# Side-chain swaps in a nanobody against a glycoside hydrolase

The target is a glycoside hydrolase family protein from Burkholderiaceae, possibly a single domain of it.

Target sequence: MNITLLEAELRRDEGTKYSPYIDSTGNQTIGVGRNMKANPIPKDWTFPLTDAQVNQLLAEDIQTACASLDRFLPWATAR

Starting nanobody, numbered sequentially along the chain: QVQLVESGGGLVQAGGSLRLACIASGRTSTILASAWFRQAPGKEREFVAAISWNNDRTYYGESVKGRFTISRDNAKNTVYLQMNRLKPEDTAVYFCAAVVARRNLSPDLEKFHFWGQGTQVTVSS

Folding the sequences together gives this model.
Amino acid sequence: MNITLLEAELRRDEGTKYSPYIDSTGNQTIGVGRNMKANPIPKDWTFPLTDAQVNQLLAEDIQTACASLDRFLPWATAR
Amino acid sequence: QVQLVESGGGLVQAGGSLRLACIASGRTSTILASAWFRQAPGKEREFVAAISWNNDRTYYGESVKGRFTISRDNAKNTVYLQMNRLKPEDTAVYFCAAVVARRNLSPDLEKFHFWGQGTQVTVSS
């Protein structure tokens, strides 16, 4: 998996936001598509975020997705 | 949007081998996993094999374990299914499927988002 290309596609899809906004589904969102209710950011962060903070959130979210996949694939073998 | 196209199906005698290919195009950098499924007439679709694009871990259905090998060629965005010691019971349409990174990287990754049209494999006795 090419992480750099994946991040580029996600930024293309989601955009990059440095302050909270409400997305089209009504969810408070920041960074590259981070749902702030489902995945809160550190409470001591101030806005606007830095590029480093946005990059950290994106890397964490990719790792979370990969972990979810590692749970799903064994389950799928019984289907 | 990802498109998947299978190839390599055909007619083969029992005991023979075939190699299926699944070529991905479009936004292929969003693919997290690929799988092969098969469906014989009058039967439910059956899981055959899967590979994670994250760590190259492989998973096999019990009926094909030890006979089939799933692999990928990263440079070609292609996933292969090497099928050895084929049996008449392996006769089916074989489908390639993919799990992709979705908007908001939703943790709901419990389904395959894109599917190919299928390729027929027929194993004669």

All structures and binding outcomes here come from computation, and none has been measured.

## Y59S/L109Y

With Y59S/L109Y, the modelled interaction gets weaker. The binder's CDR2 Tyr59 lies against target Leu73, Pro74 and Thr77. Serine hydrogen-bonds to the target's Leu73 backbone and keeps Pro74, but no longer reaches Thr77. In CDR3, Tyr109 meets target Ala65 just as leucine does. Lost nonpolar contact may be the cost, though neither swap is tested alone.

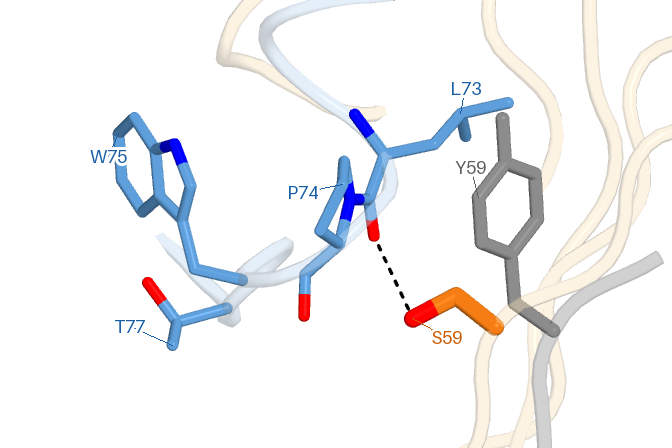
Y59S beside target Leu73, Pro74 and Thr77, with the old side chain gray, the new one orange and target residues blue. Here and below, any dashes link polar atoms that lie close in one sampled model; the text goes by what most predictions agree on, which may be fewer bonds.

## S29F/T30S

S29F/T30S also weakens the modelled interaction. In the parent, still the starting design, CDR1 Ser29 and Thr30 rest against a target helix at Leu5, Leu6 and Glu9. The mutant cannot be placed reliably, so contacts offer no explanation.

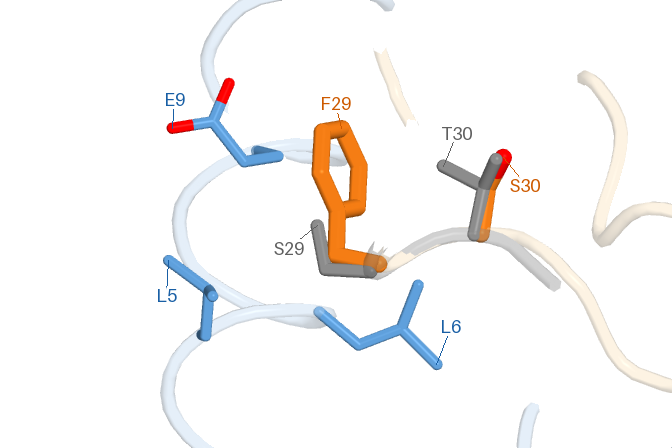
S29F/T30S near target Leu5, Leu6 and Glu9.

## V99I

The modelled interaction gets stronger with V99I. CDR3 Val99 touches target Leu69, and isoleucine keeps that contact while reaching Phe72. The extra carbon probably fills this hydrophobic patch better, even though binder Thr30 loses target Leu6. This mutant becomes the parent.

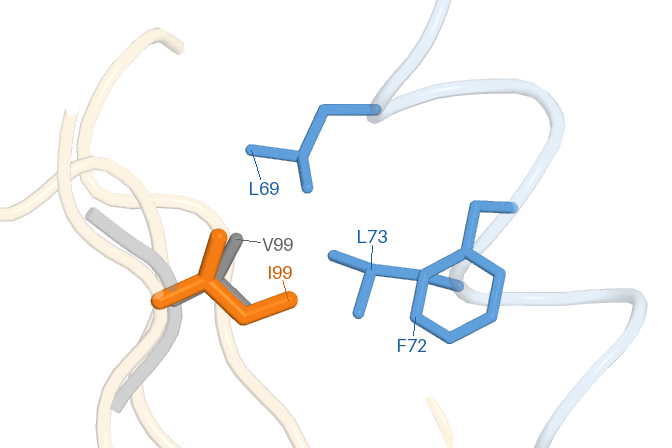
V99I with target Leu69, Phe72 and Leu73.

## L109I

L109I leaves the modelled interaction about the same. Binder residue 109 trades target Ala65 for Ser68, Leu69 and Phe72, and its backbone hydrogen-bonds to Ser68. Binder Asp108 also gains a salt bridge to target Arg71. These added contacts bring no clear predicted benefit, and Leu109 stays.

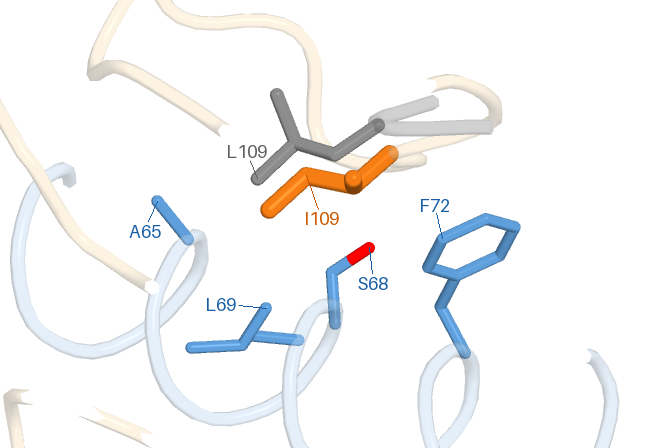
L109I with target Ala65, Ser68, Leu69 and Phe72.

## S52K

S52K strengthens the modelled interaction. CDR2 Ser52 only grazes the target. Lysine lies along target Leu69 and Asp70, forms a salt bridge with Asp70 and hydrogen-bonds to the Cys66 backbone. A long aliphatic stem with a positive tip seems well suited to this greasy but acidic spot. Binder Tyr59 also picks up a hydrogen bond to target Asp70 as binder Asn55 loses its own. Lys52 is carried forward.

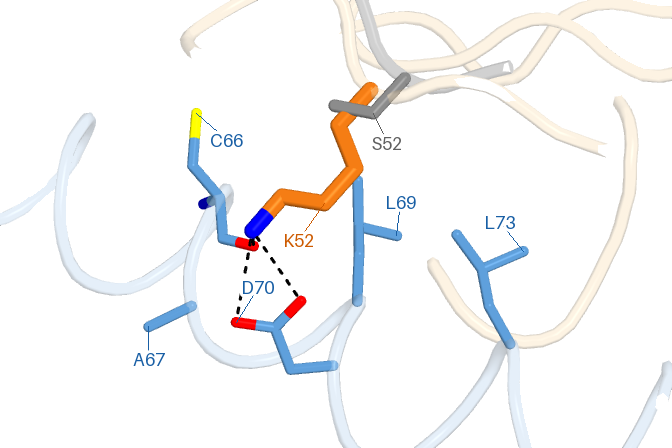
S52K among target Cys66, Leu69, Asp70 and Leu73.

## Y59M/L109T

For Y59M/L109T, the modelled interaction is weaker than the parent's. Binder Met59 keeps target Leu73 and Pro74 but lacks the hydroxyl to bond with Asp70. The smaller, more polar Thr109 hardly reaches target Ala65, which leucine covers. Either loss could be responsible, and both swaps are dropped.

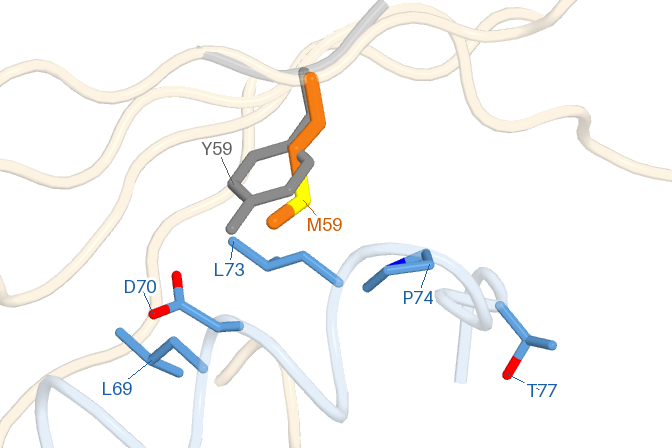
Y59M with target Asp70, Leu73 and Pro74.

## L32W

L32W makes the modelled interaction much weaker. CDR1 Leu32 sits at the fringe of target Met1, Leu6, Ala65, Cys66 and Leu69. That may look like room to fill, but the mutant has no dependable binding geometry. Tryptophan could be too bulky, though there are no contacts to confirm it.

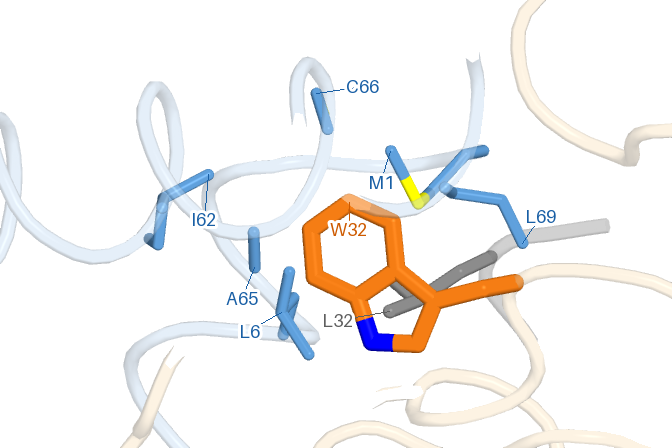
L32W near target Met1, Leu6, Ala65, Cys66 and Leu69.

## R57K/A101M

Together, R57K/A101M give a stronger modelled interaction. In CDR2, Lys57 preserves arginine's salt bridge to target Asp70, with less packing. In CDR3, Ala101 is almost out of reach of the target, whereas methionine settles against Leu10 and Ala65.

Nearby, binder Leu32 gains target Ala65, while binder Leu105 lets go of target Leu10 and Ile62. Methionine bridging two helices is a plausible benefit, but this mutant cannot separate the swaps. Both join the parent.

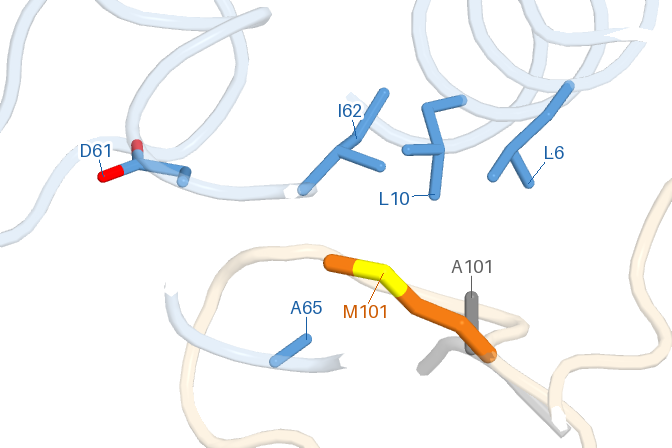
A101M with target Leu6, Leu10 and Ala65.

## A33P

The modelled interaction weakens sharply with A33P. CDR1 Ala33 now only brushes target Leu69 and Leu73, and the mutant's placement is too uncertain to interpret. Proline restricts the backbone and removes its amide hydrogen, so it may distort the binder itself.

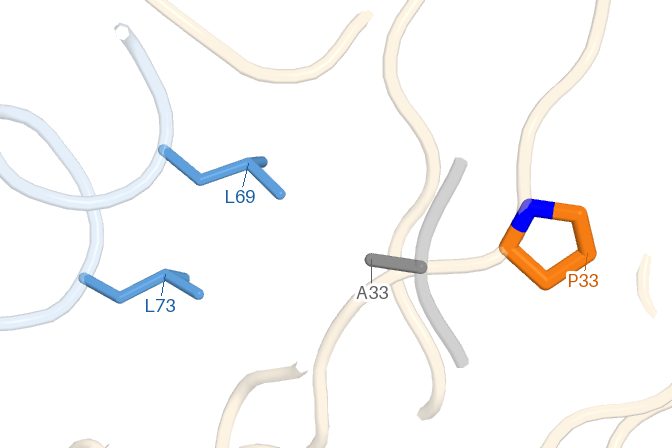
A33P beside target Leu69 and Leu73.

## M101Q/E110P

M101Q/E110P yields a weaker modelled interaction. Binder Gln101 keeps target Leu10 and trades Ala65 for Leu6. In CDR3, Pro110 retains glutamate's contact with target Phe72 and adds Leu69, while neighbouring Leu109 loses target Ala65. A polar amide among leucines or a stiffened loop could each be costly. Neither swap is kept.

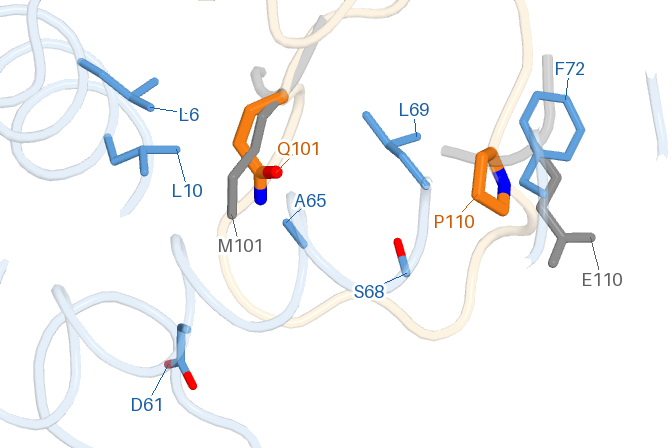
M101Q/E110P with target Leu6, Leu10, Ala65, Leu69 and Phe72.

## S29G

With S29G, the modelled interaction gets weaker. Binder Ser29 leans against target Leu5, which glycine scarcely touches. Over in CDR3, Asn104 also loses its backbone hydrogen bond to target Glu14 and its contact with Gly33. The small side chain may help seat CDR1, and glycine may loosen that loop.

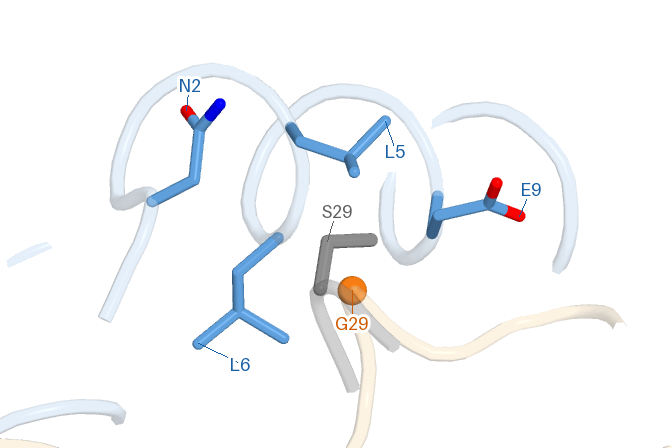
S29G near target Leu5, Leu6 and Glu9.

## F112R

F112R greatly weakens the modelled interaction. CDR3 Phe112 sits against target Phe72, whereas arginine finds no lasting partner. Binder Glu110 loses that target ring too, and the salt bridge from binder Lys57 to target Asp70 disappears. The aromatic pairing probably anchors more of the interface than its immediate surroundings.

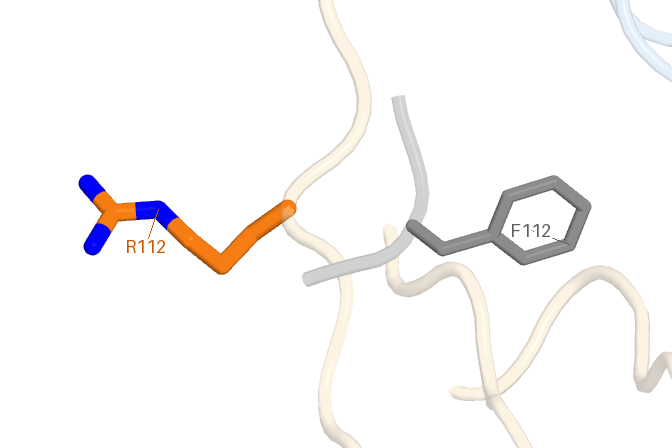
F112R, with the old binder overlaid on the new pose and no target residue near enough to draw.

## L105V

The modelled interaction is essentially unchanged by L105V. Both CDR3 residues make a backbone hydrogen bond to target Glu14 and touch Gly33. Valine gives up target Asn35 for side-chain contact with Glu14. A bond made through the backbone may explain why the shorter side chain is tolerated. The parent keeps Leu105.

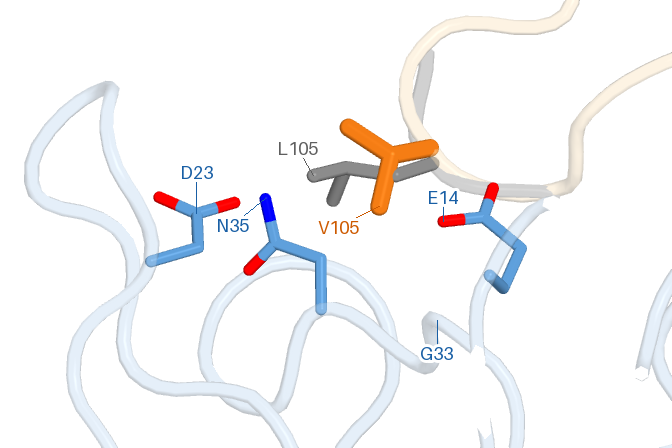
L105V with target Glu14, Gly33 and Asn35.

## M101N

M101N weakens the modelled interaction. Binder Asn101 still touches target Leu10 but loses Ala65. Since only residue 101 changes, this is direct support for methionine over asparagine. Alanine, glutamine and asparagine all miss target Ala65, which suggests that this site suits a long, nonpolar side chain.

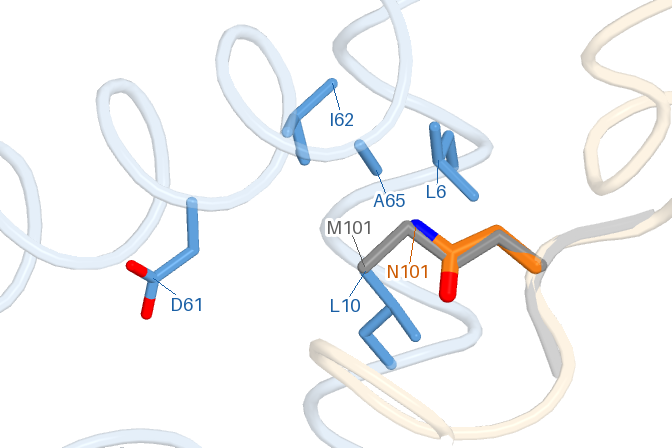
M101N with target Leu6, Leu10 and Ala65.

## K52F/E110I

K52F/E110I leaves the modelled interaction far weaker. Binder Phe52 contacts target Leu69, Asp70 and Leu73, but cannot make lysine's salt bridge or its hydrogen bond to the Cys66 backbone. Binder Ile110 keeps target Phe72 and adds Ser68. The whole nanobody shifts, and its Tyr59 loses target Pro74. Removing the charge beside target Asp70 is a likely cause, though E110I may contribute.

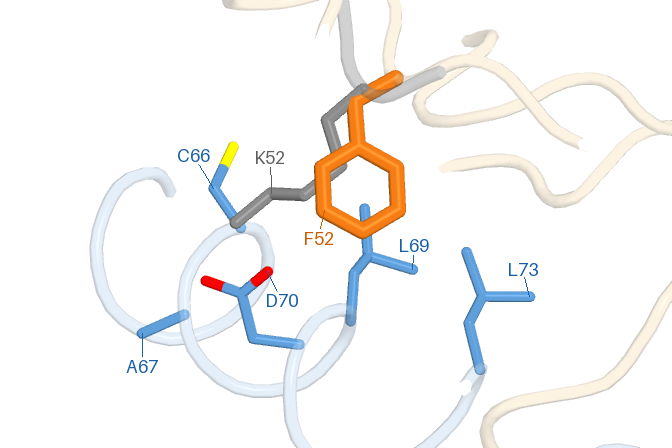
K52F among target Cys66, Leu69, Asp70 and Leu73.

## R103Y

Under R103Y, the modelled interaction gets weaker. CDR3 Arg103 makes only glancing contact with target Leu10 and Glu14, while tyrosine lies against Glu14 and Gly33. The added contact does not explain the result. Losing a positive charge near the acidic Glu14 might matter, although the parent shows no salt bridge there.

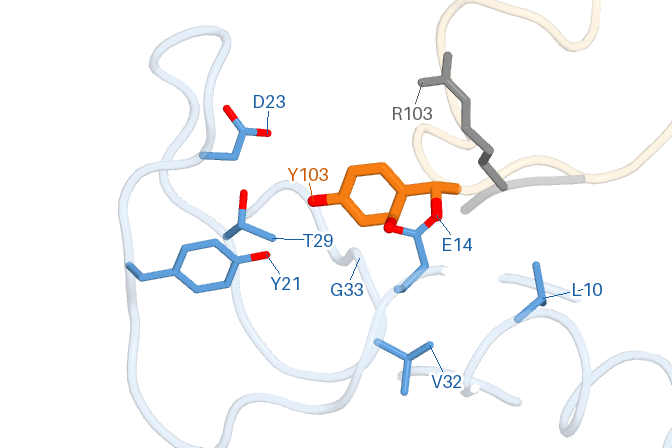
R103Y near target Leu10, Glu14 and Gly33.

## S29F/K52L

The modelled interaction is much weaker with S29F/K52L, and no trustworthy pose emerges. In the parent, binder Ser29 touches target Leu5, and binder Lys52 bonds to target Cys66 and Asp70. Leucine cannot supply those polar bonds, and the other Phe29 mutant is equally hard to place, so both swaps are suspect.

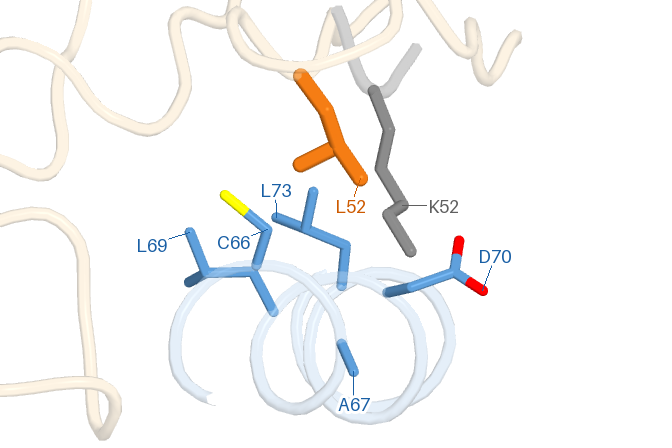
K52L with target Cys66, Leu69 and Asp70.

## The final design and what the target wants

The best design carries S52K/R57K/V99I/A101M. Its modelled interaction is much stronger than that of the starting nanobody, and its interface is predicted with confidence.

Final sequence: QVQLVESGGGLVQAGGSLRLACIASGRTSTILASAWFRQAPGKEREFVAAIKWNNDKTYYGESVKGRFTISRDNAKNTVYLQMNRLKPEDTAVYFCAAIVMRRNLSPDLEKFHFWGQGTQVTVSS

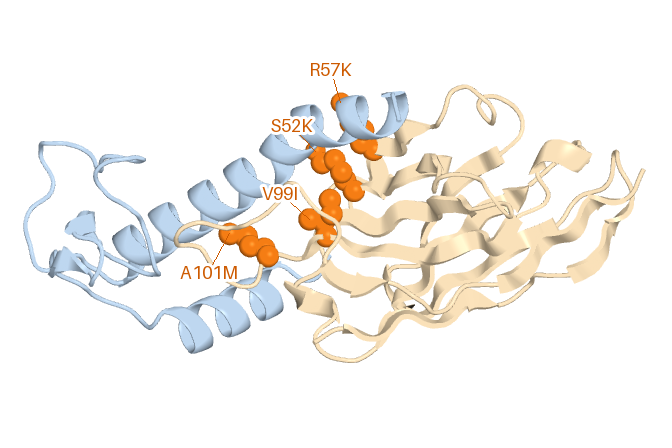
The final complex, with the target pale blue, the binder pale orange and side chains that differ from the start as orange spheres.

The predictions favor nonpolar cover for the target's helices. That means binder Ile99 against target Leu69 and Phe72, an aromatic Phe112 against target Phe72, and a long, flexible Met101 between target Leu10 and Ala65.

Around target Asp70, they favor positive charge and hydrogen-bond donors. Binder Lys52 has the clearest support, with Lys57 and Tyr59 alongside it, and the tyrosine ring also covers target Leu73 and Pro74. Binder Arg27 forms salt bridges with target Glu9 and Asp13, and the backbones of binder residues 104 and 105 bond to target Glu14, though these bonds are not directly tested.

Binder positions 105 and 109 tolerate the conservative swaps to valine and isoleucine, respectively. The predictions disfavor glycine at binder position 29, tryptophan at 32, proline at 33, asparagine at 101, tyrosine at 103 and arginine at 112. On the less direct evidence of paired swaps, they also argue against bulk at 29, an uncharged residue at 52 and replacing Tyr59.